# Shaping a nanobody against a Rhizobiaceae nodulation protein

Our target was a nodulation protein from the Rhizobiaceae, or possibly one domain of it. The site lay on its helices, where hydrophobic side chains sat among charged ones, most of them acidic.

Here is the target: MDEDATAAISRFPDRSRAIRDLMAHNDGFRDMCSDLAVAEAELQKWRTSADPRRDRRIDEYLVLVEELAVEIANTLDAAAVVPFPKR

And here is the starting nanobody, 116 residues long: EVQLVESGGGLVQPGRSLTLSCAASGFSIKIVIMGWYRQAPGKQRELVAAILGDLTNYADSVKGRFTISRDNAKNSIYLQMNSLRPEDTALYYCAAEDALRGKTYWGQGTQVTVSS

In silico complex, binder last:
Amino acid sequence: MDEDATAAISRFPDRSRAIRDLMAHNDGFRDMCSDLAVAEAELQKWRTSADPRRDRRIDEYLVLVEELAVEIANTLDAAAVVPFPKR
Amino acid sequence: EVQLVESGGGLVQPGRSLTLSCAASGFSIKIVIMGWYRQAPGKQRELVAAILGDLTNYADSVKGRFTISRDNAKNSIYLQMNSLRPEDTALYYCAAEDALRGKTYWGQGTQVTVSS
Repeated sequence: MDEDATAAISRFPDRSRAIRDLMAHNDGFRDMCSDLAVAEAELQKWRTSADPRRDRRIDEYLVLVEELAVEIANTLDAAAVVPFPKR
Repeated sequence: EVQLVESGGGLVQPGRSLTLSCAASGFSIKIVIMGWYRQAPGKQRELVAAILGDLTNYADSVKGRFTISRDNAKNSIYLQMNSLRPEDTALYYCAAEDALRGKTYWGQGTQVTVSS
């Protein structure tokens, strides 16, 4: 359980309740949030690296972070339109 | 279950074109480095092209002739191979590199033969 939600909540702070709720009931969404946390940790590691591949790795992890953030946002948006009665 | 299914290989004359396809299931290609590798008889398998999002990478030997692309709606990648040469003859593999889990998945390969 750990810190899986932290990265997603940091990126979408106004949606923290929705993120926690969806993680409790959707294993795929939980995996997306976990993957985002791993990708951001790897990105930070590479930003301070002296490895000659640093810039390419940063570009790759930036793409992964952005794609995961988009998928998380899309999943949250889809969950928001599911007909749980809106008054 | 992860599956990669290649198609589109065949026998073609030099100078002609082929398009390879790879349909992925069991994961989203959006978050995986997808690629095409090839292996000619007696040679090591080598990277041909890779794609992650809009980021692409090509082997020097195919730059300007081959184009990798993706279709997220079909969860598929493609390799457009133009100006084919006999040296492009190889078994072409689709690969999915899941950097977050440290695992690479391989298709069974599709044969491309460029010959008169």

Every structure and binding effect here came from computation, not from measurement. Numbering runs sequentially along each chain rather than following an antibody scheme.

All three of the binder's CDR loops reached the target. In CDR1, Ile31 met the target's Leu68 and Ile33 its Glu60. In CDR2, Leu52 and Leu55 lay along the target from Asp59 to Leu64. In CDR3, Leu100 and Arg101 gathered around the target's Asp35. This design served as the first lead.

## Trial 1. Leucine 55 to glutamate

We begin in CDR2, where Leu55 rested against the target's Asp59 and Glu60. The glutamate variant, set against the current lead, was predicted to be a far weaker binder. No reliable bound structure emerged, but an acid placed beside two others would plausibly be repelled.

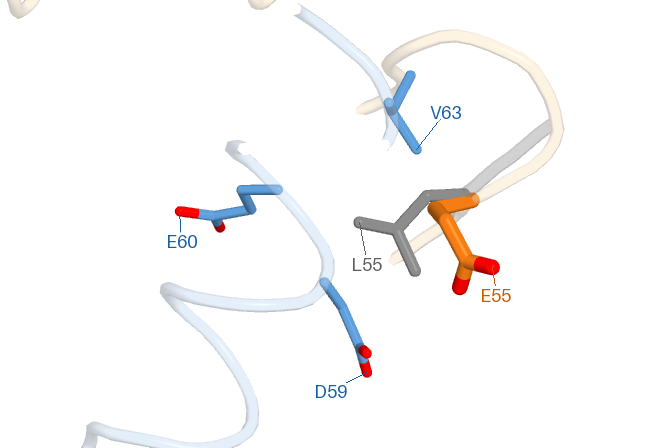
Leucine 55 (gray) to glutamate (orange), overlaid on the earlier design's pose, with the target's Asp59, Glu60 and Val63 in blue. Here and below, any dashes link polar atoms that lie close in one sampled model; some don't hold up in repeat predictions, and the text doesn't count them.

## Trial 2. Leucine 52 to tyrosine

In the same loop, Leu52 touched the target's Glu60, Val63 and Leu64. Against the current lead, tyrosine likely lost on predicted binding, and heavily. The binder's placement was uncertain, so we can only suspect that the large ring fitted poorly against the helix.

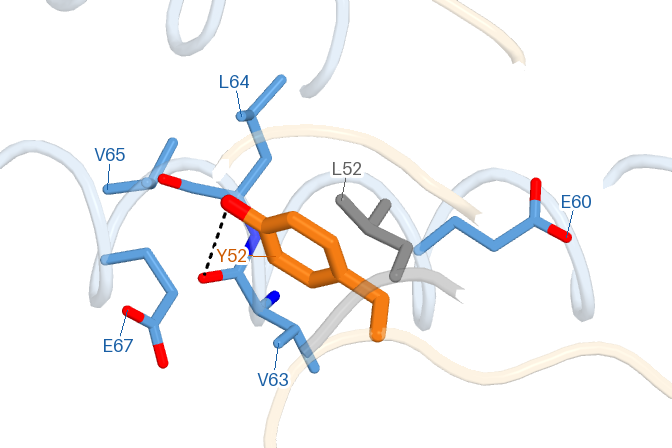
Leucine 52 to tyrosine, with the target's Glu60, Val63, Leu64, Val65 and Glu67.

## Trial 3. Leucine 55 to lysine

This mutation put a positive charge where Leu55 had met the target's Asp59 and Glu60. In the model, lysine appeared to leave the nanobody worse at binding. Its contacts could not be assigned. The loss was milder than with glutamate, so perhaps a complementary charge partly made up for lost leucine packing.

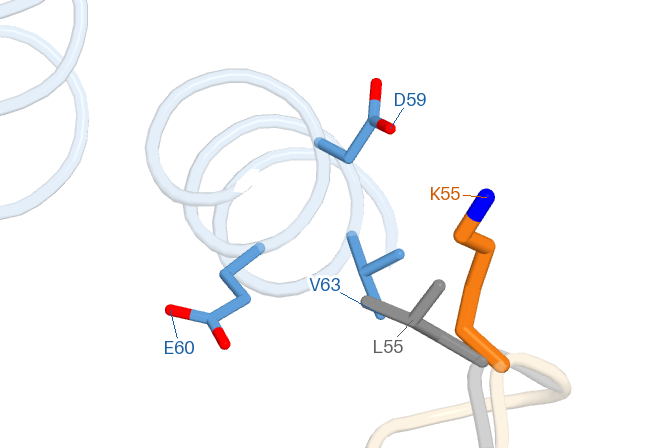
Leucine 55 to lysine, overlaid on the earlier pose, with the target's Asp59, Glu60 and Val63.

## Trial 4. Leucine 55 to methionine

Next, the leucine against the target's Asp59 and Glu60 became a longer, unbranched hydrophobic residue. With methionine, the binder was expected to bind much less tightly. There was no dependable structure to inspect, but hydrophobic character alone was apparently not enough.

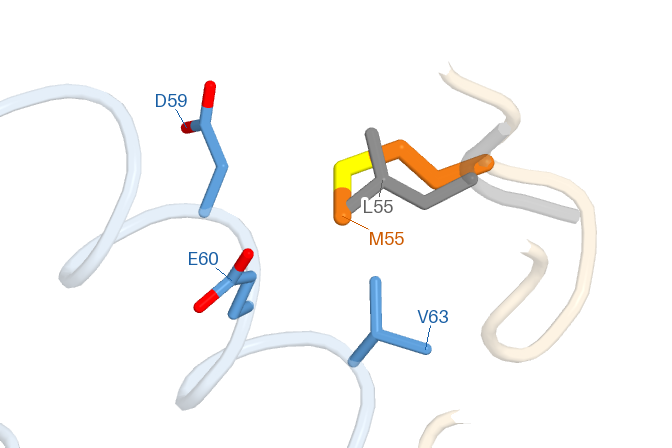
Leucine 55 to methionine, beside the target's Asp59, Glu60 and Val63.

## Trial 5. Leucine 52 to phenylalanine

Phenylalanine replaced the leucine lying on the target's Glu60, Val63 and Leu64. Computed against the current lead, the outcome was strongly negative for binding, and the complex was poorly defined. Since phenylalanine lacks tyrosine's hydroxyl, that group was probably not the main trouble earlier. Both rings departed from leucine's shape.

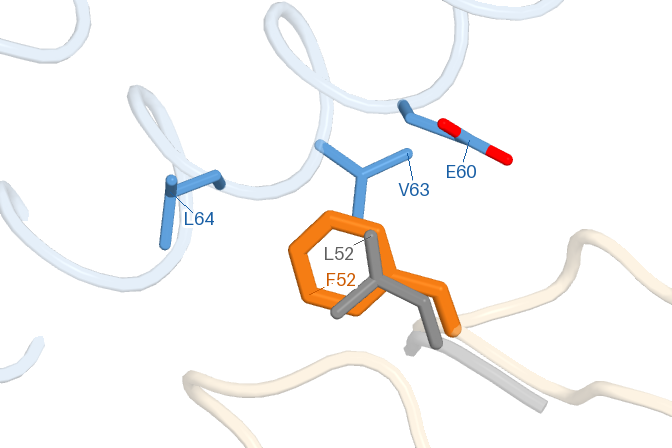
Leucine 52 to phenylalanine, with the target's Glu60, Val63 and Leu64.

## Trial 6. Leucine 52 to methionine

What about a flexible chain where Leu52 met the target's Glu60, Val63 and Leu64? The methionine variant was modelled as a far weaker binder than the current lead. It found no convincing placement. Avoiding a ring did not suffice, which suggested that leucine's compact branching mattered.

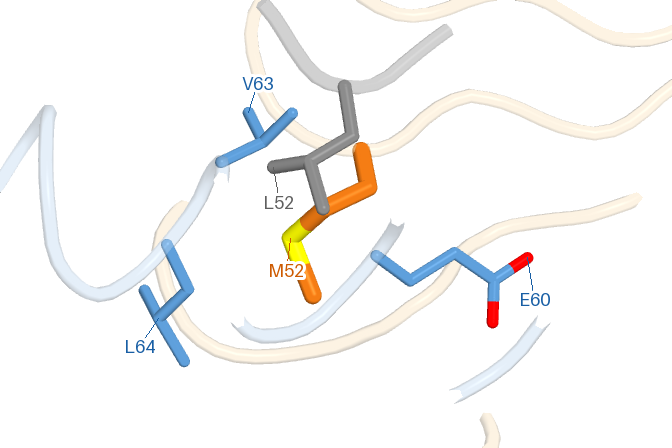
Leucine 52 to methionine, near the target's Glu60, Val63 and Leu64.

## Trial 7. Isoleucine 31 to histidine

Now to CDR1, where Ile31 leaned on the target's Leu68. Against the current lead, histidine likely won on predicted binding. His31 kept the Leu68 contact, lay against the target's Glu67, and hydrogen-bonded to both Glu67 and Glu71. A ring that can both pack and donate hydrogen bonds probably suited this acidic edge better than pure hydrocarbon. The mutation was carried forward.

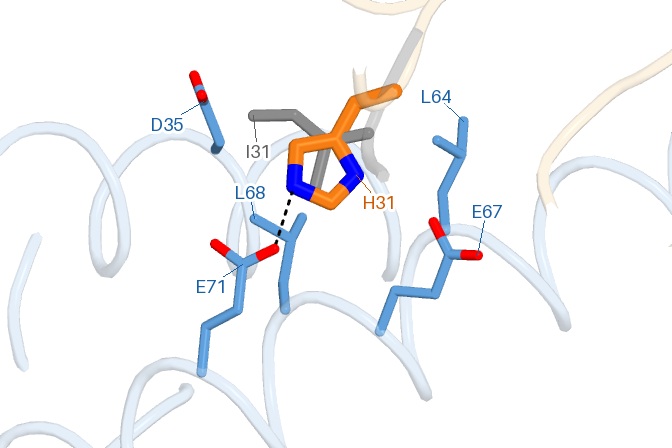
Isoleucine 31 to histidine, with the target's Leu64, Glu67, Leu68 and Glu71.

## Trial 8. Leucine 55 to valine

In the His31 design, Leu55 touched the target's Asp59, Glu60 and Val63. In the model, valine appeared to leave the nanobody much worse at binding. Its contacts remained unclear, though valine may simply have been too short. Together, the replacements here pointed to a need for leucine's reach and shape.

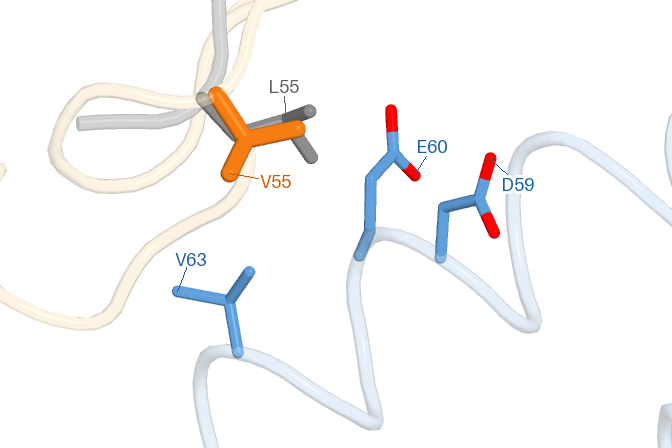
Leucine 55 to valine, with the target's Asp59, Glu60 and Val63.

## Trial 9. Arginine 101 to glycine

Over in CDR3, Arg101 formed a salt bridge with the target's Asp35. With glycine, the binder was expected to bind far less tightly. No trustworthy complex resulted. Removing the side chain ruled out that charge pair, and may also have loosened the loop.

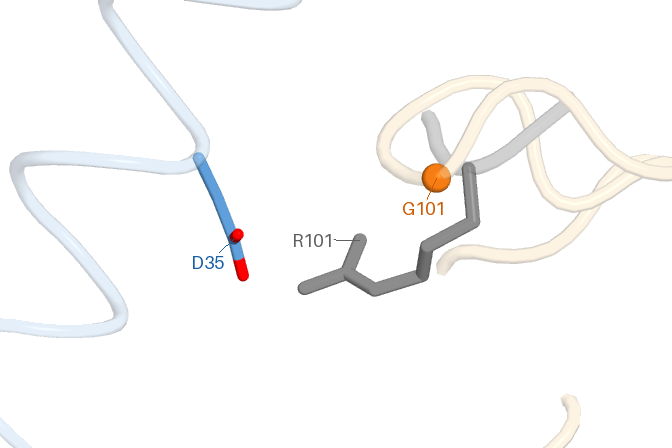
Arginine 101 to glycine, with the target's Asp35.

## Trial 10. Arginine 101 to tyrosine

Here the arginine paired with the target's Asp35 became a neutral hydrogen-bond donor. The computed outcome, relative to the current lead, was sharply negative for binding. Tyr101 hydrogen-bonded to Asp35 and touched the target's Val38, but the binder shifted and its His31 lost contact with the target's Leu68. As with glycine, the missing positive charge was a likely cause.

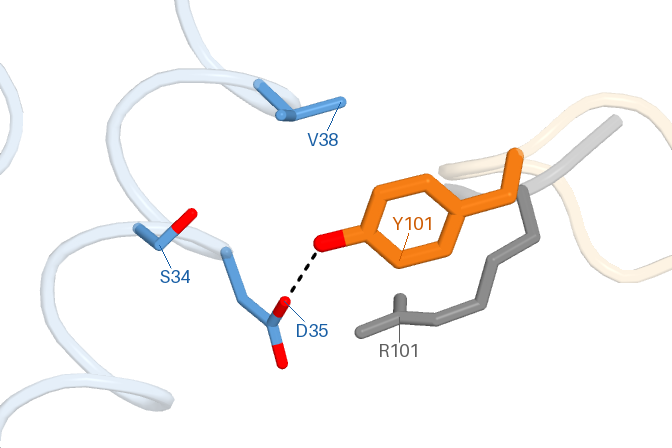
Arginine 101 to tyrosine, with the target's Ser34, Asp35 and Val38.

## Trial 11. Leucine 100 to aspartate

Next door, Leu100 nestled among the target's Asp35, Val38, Ala39 and Leu64. The aspartate variant, set against the current lead, was predicted to be a much weaker binder. It could not be placed with confidence. Burying a carboxylate in a largely hydrophobic patch, beside another acid, would presumably be costly.

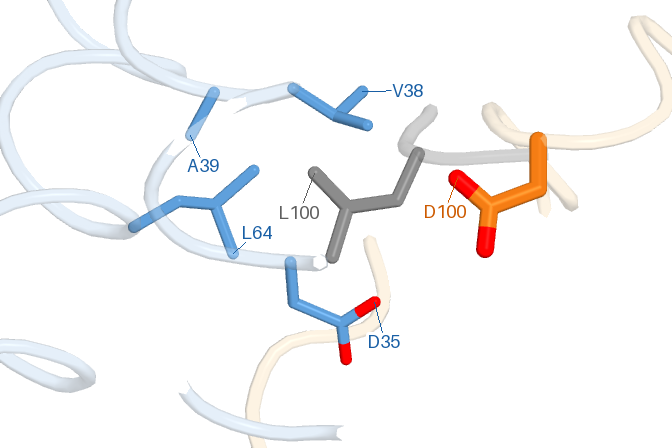
Leucine 100 to aspartate, overlaid on the earlier pose, with the target's Asp35, Val38, Ala39 and Leu64.

## Trial 12. Glutamate 97 to tryptophan

Also in CDR3, Glu97 made a salt bridge with the target's Arg57. Against the current lead, tryptophan likely lost on predicted binding by a wide margin. The bound arrangement was uncertain, and this trial alone could not separate lost charge from added bulk.

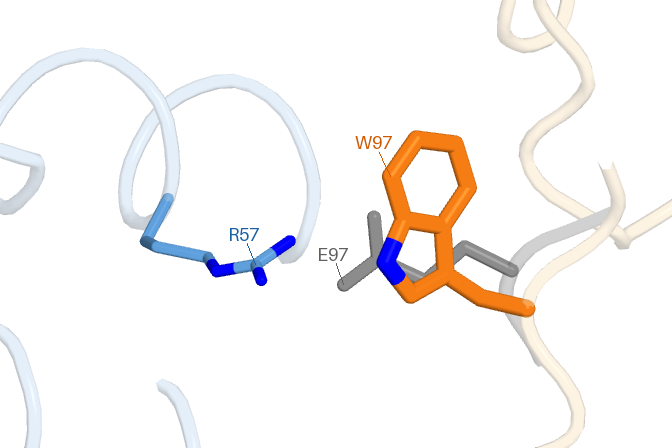
Glutamate 97 to tryptophan, overlaid on the earlier pose, with the target's Arg57.

## Trial 13. Glutamate 97 to tyrosine

A somewhat smaller aromatic then replaced the glutamate paired with the target's Arg57. In the model, tyrosine appeared to leave the nanobody far worse at binding. Again there were no reliable contacts to read, and again the mutation had both removed a charge and introduced a ring.

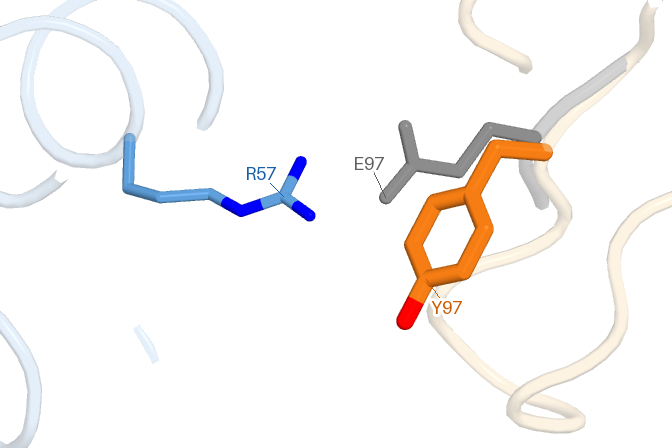
Glutamate 97 to tyrosine, overlaid on the earlier pose, with the target's Arg57.

## Trial 14. Leucine 52 to asparagine

Back in CDR2, Leu52 still covered the target's Glu60, Val63 and Leu64. With asparagine, the binder was expected to bind much less tightly. The geometry of the complex stayed unsettled. Asparagine roughly shares leucine's outline but is polar, so this position seemed to need both the shape and the hydrophobicity.

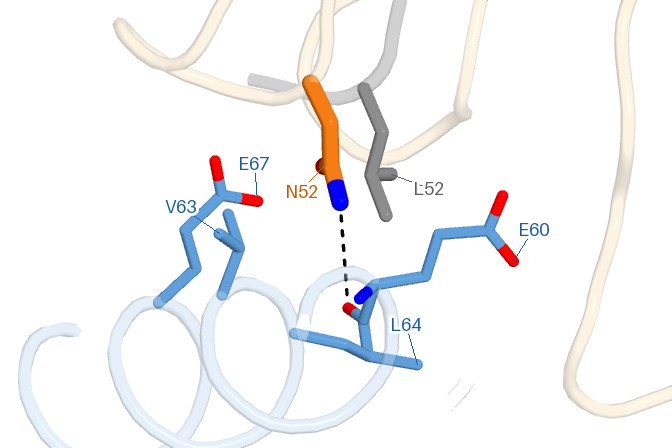
Leucine 52 to asparagine, with the target's Glu60, Val63, Leu64 and Glu67.

## Trial 15. Glycine 53 to isoleucine

The neighbouring Gly53 only grazed the target's Glu67. Computed against the current lead, isoleucine was positive for binding. Ile53 lay against the target's Val63 and Glu67, and the binder's Asn57 gained contact with the target's Arg56. Meanwhile, the binder's His31 gave up its hydrogen bond to Glu67 and its contact with Leu68. Filling empty space beside the helix apparently outweighed those losses, and Ile53 joined His31 in the current lead.

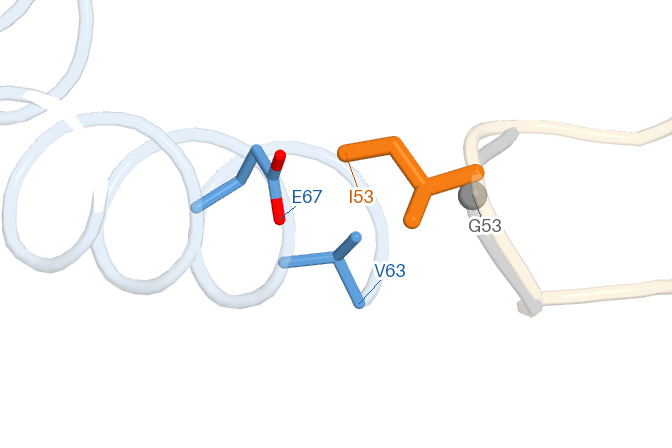
Glycine 53 to isoleucine, with the target's Val63 and Glu67.

## Trial 16. Alanine 99 to leucine

In CDR3, Ala99 touched the target's Tyr61 and made a backbone hydrogen bond to it. The leucine variant, set against the current lead, was predicted to be a stronger binder. Leu99 kept both interactions and also reached the target's Arg57 and Leu64, while the binder's Ile53 picked up Leu64 too. The larger side chain probably buried surface that alanine had left uncovered. This mutation was also kept.

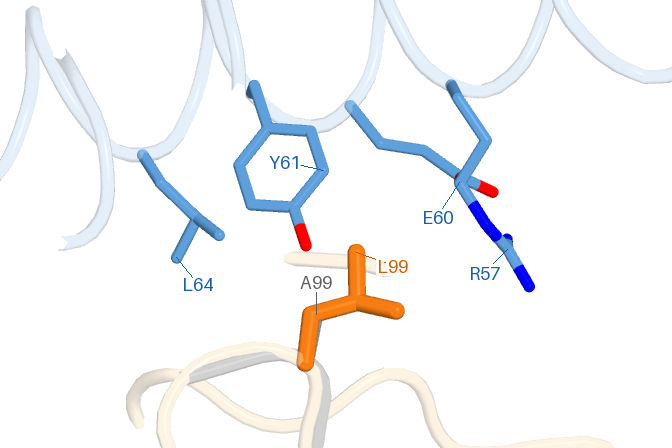
Alanine 99 to leucine, with the target's Arg57, Glu60, Tyr61 and Leu64.

## Trial 17. Glutamate 97 to glutamine

Glu97, still bridged to the target's Arg57, was exchanged for its neutral counterpart. Against the current lead, glutamine likely tied on predicted binding, and Glu97 stayed. Gln97 only brushed Arg57, so the salt bridge seemed to add little. That made bulk the likelier explanation for the tryptophan and tyrosine results.

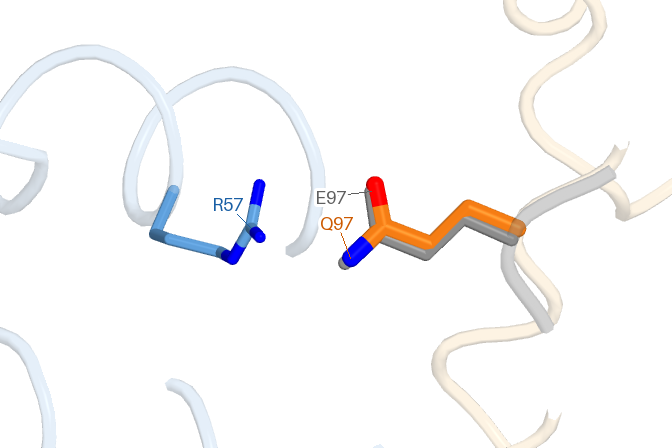
Glutamate 97 to glutamine, with the target's Arg57.

## Trial 18. Leucine 99 to aspartate

Leu99 lay against the target's Arg57, Tyr61 and Leu64, with a backbone hydrogen bond to Tyr61. In the model, aspartate appeared to leave the nanobody far worse at binding. Asp99 formed a salt bridge with Arg57 and both touched and hydrogen-bonded to Tyr61, and the binder's Ile33 also reached Arg57. But neither Asp99 nor the binder's Leu52 packed against Leu64. The new charge pair apparently could not repay the lost hydrophobic contact, and Leu99 stayed.

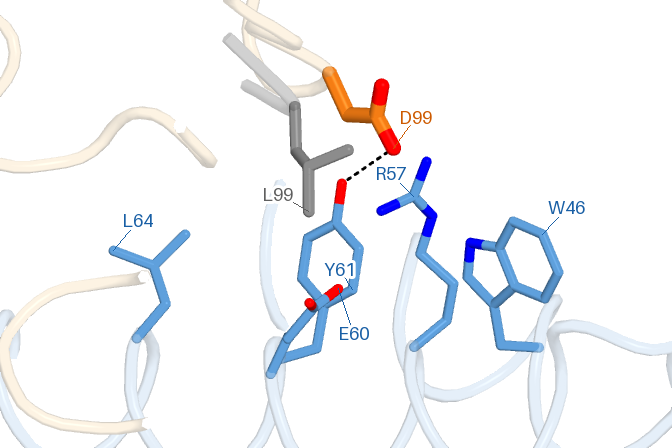
Leucine 99 to aspartate, with the target's Trp46, Arg57, Glu60, Tyr61 and Leu64.

## What this target wanted from a binder

The best design in the series carried isoleucine 31 to histidine, glycine 53 to isoleucine and alanine 99 to leucine. It was predicted to bind far better than the start, with a confidently modelled interface.

Here is its sequence: EVQLVESGGGLVQPGRSLTLSCAASGFSIKHVIMGWYRQAPGKQRELVAAILIDLTNYADSVKGRFTISRDNAKNSIYLQMNSLRPEDTALYYCAAEDLLRGKTYWGQGTQVTVSS

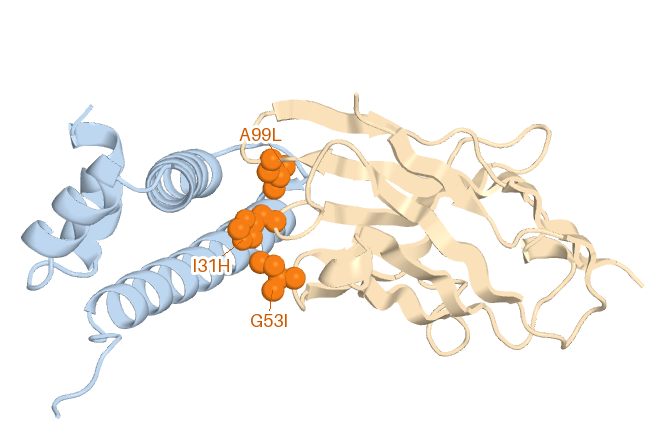
The whole final complex, with the target in pale blue, the binder in pale orange and the side chains that differ from the start as orange spheres.

So what should we take away? The predictions favored branched hydrophobic side chains at the centre. The binder's Leu52, Ile53 and Leu55 lined the target's helix around Val63, Leu99 covered its Tyr61 and Leu64, and Leu100 reached from Leu64 to its Val38 and Ala39.

Around that centre, they favored partners for the target's acids: the binder's Arg101 for Asp35, and its His31 for Glu71. The binder's Lys30 also paired with Glu71, though it was never varied. At binder position 97, size seemed to matter more than charge, with glutamate and glutamine about equal.

The predictions argued against acids at binder positions 55, 99 and 100, aromatic rings at 52 and 97, and giving up the arginine at 101. Even conservative swaps fared badly at 52 and 55, where leucine outranked every alternative tried.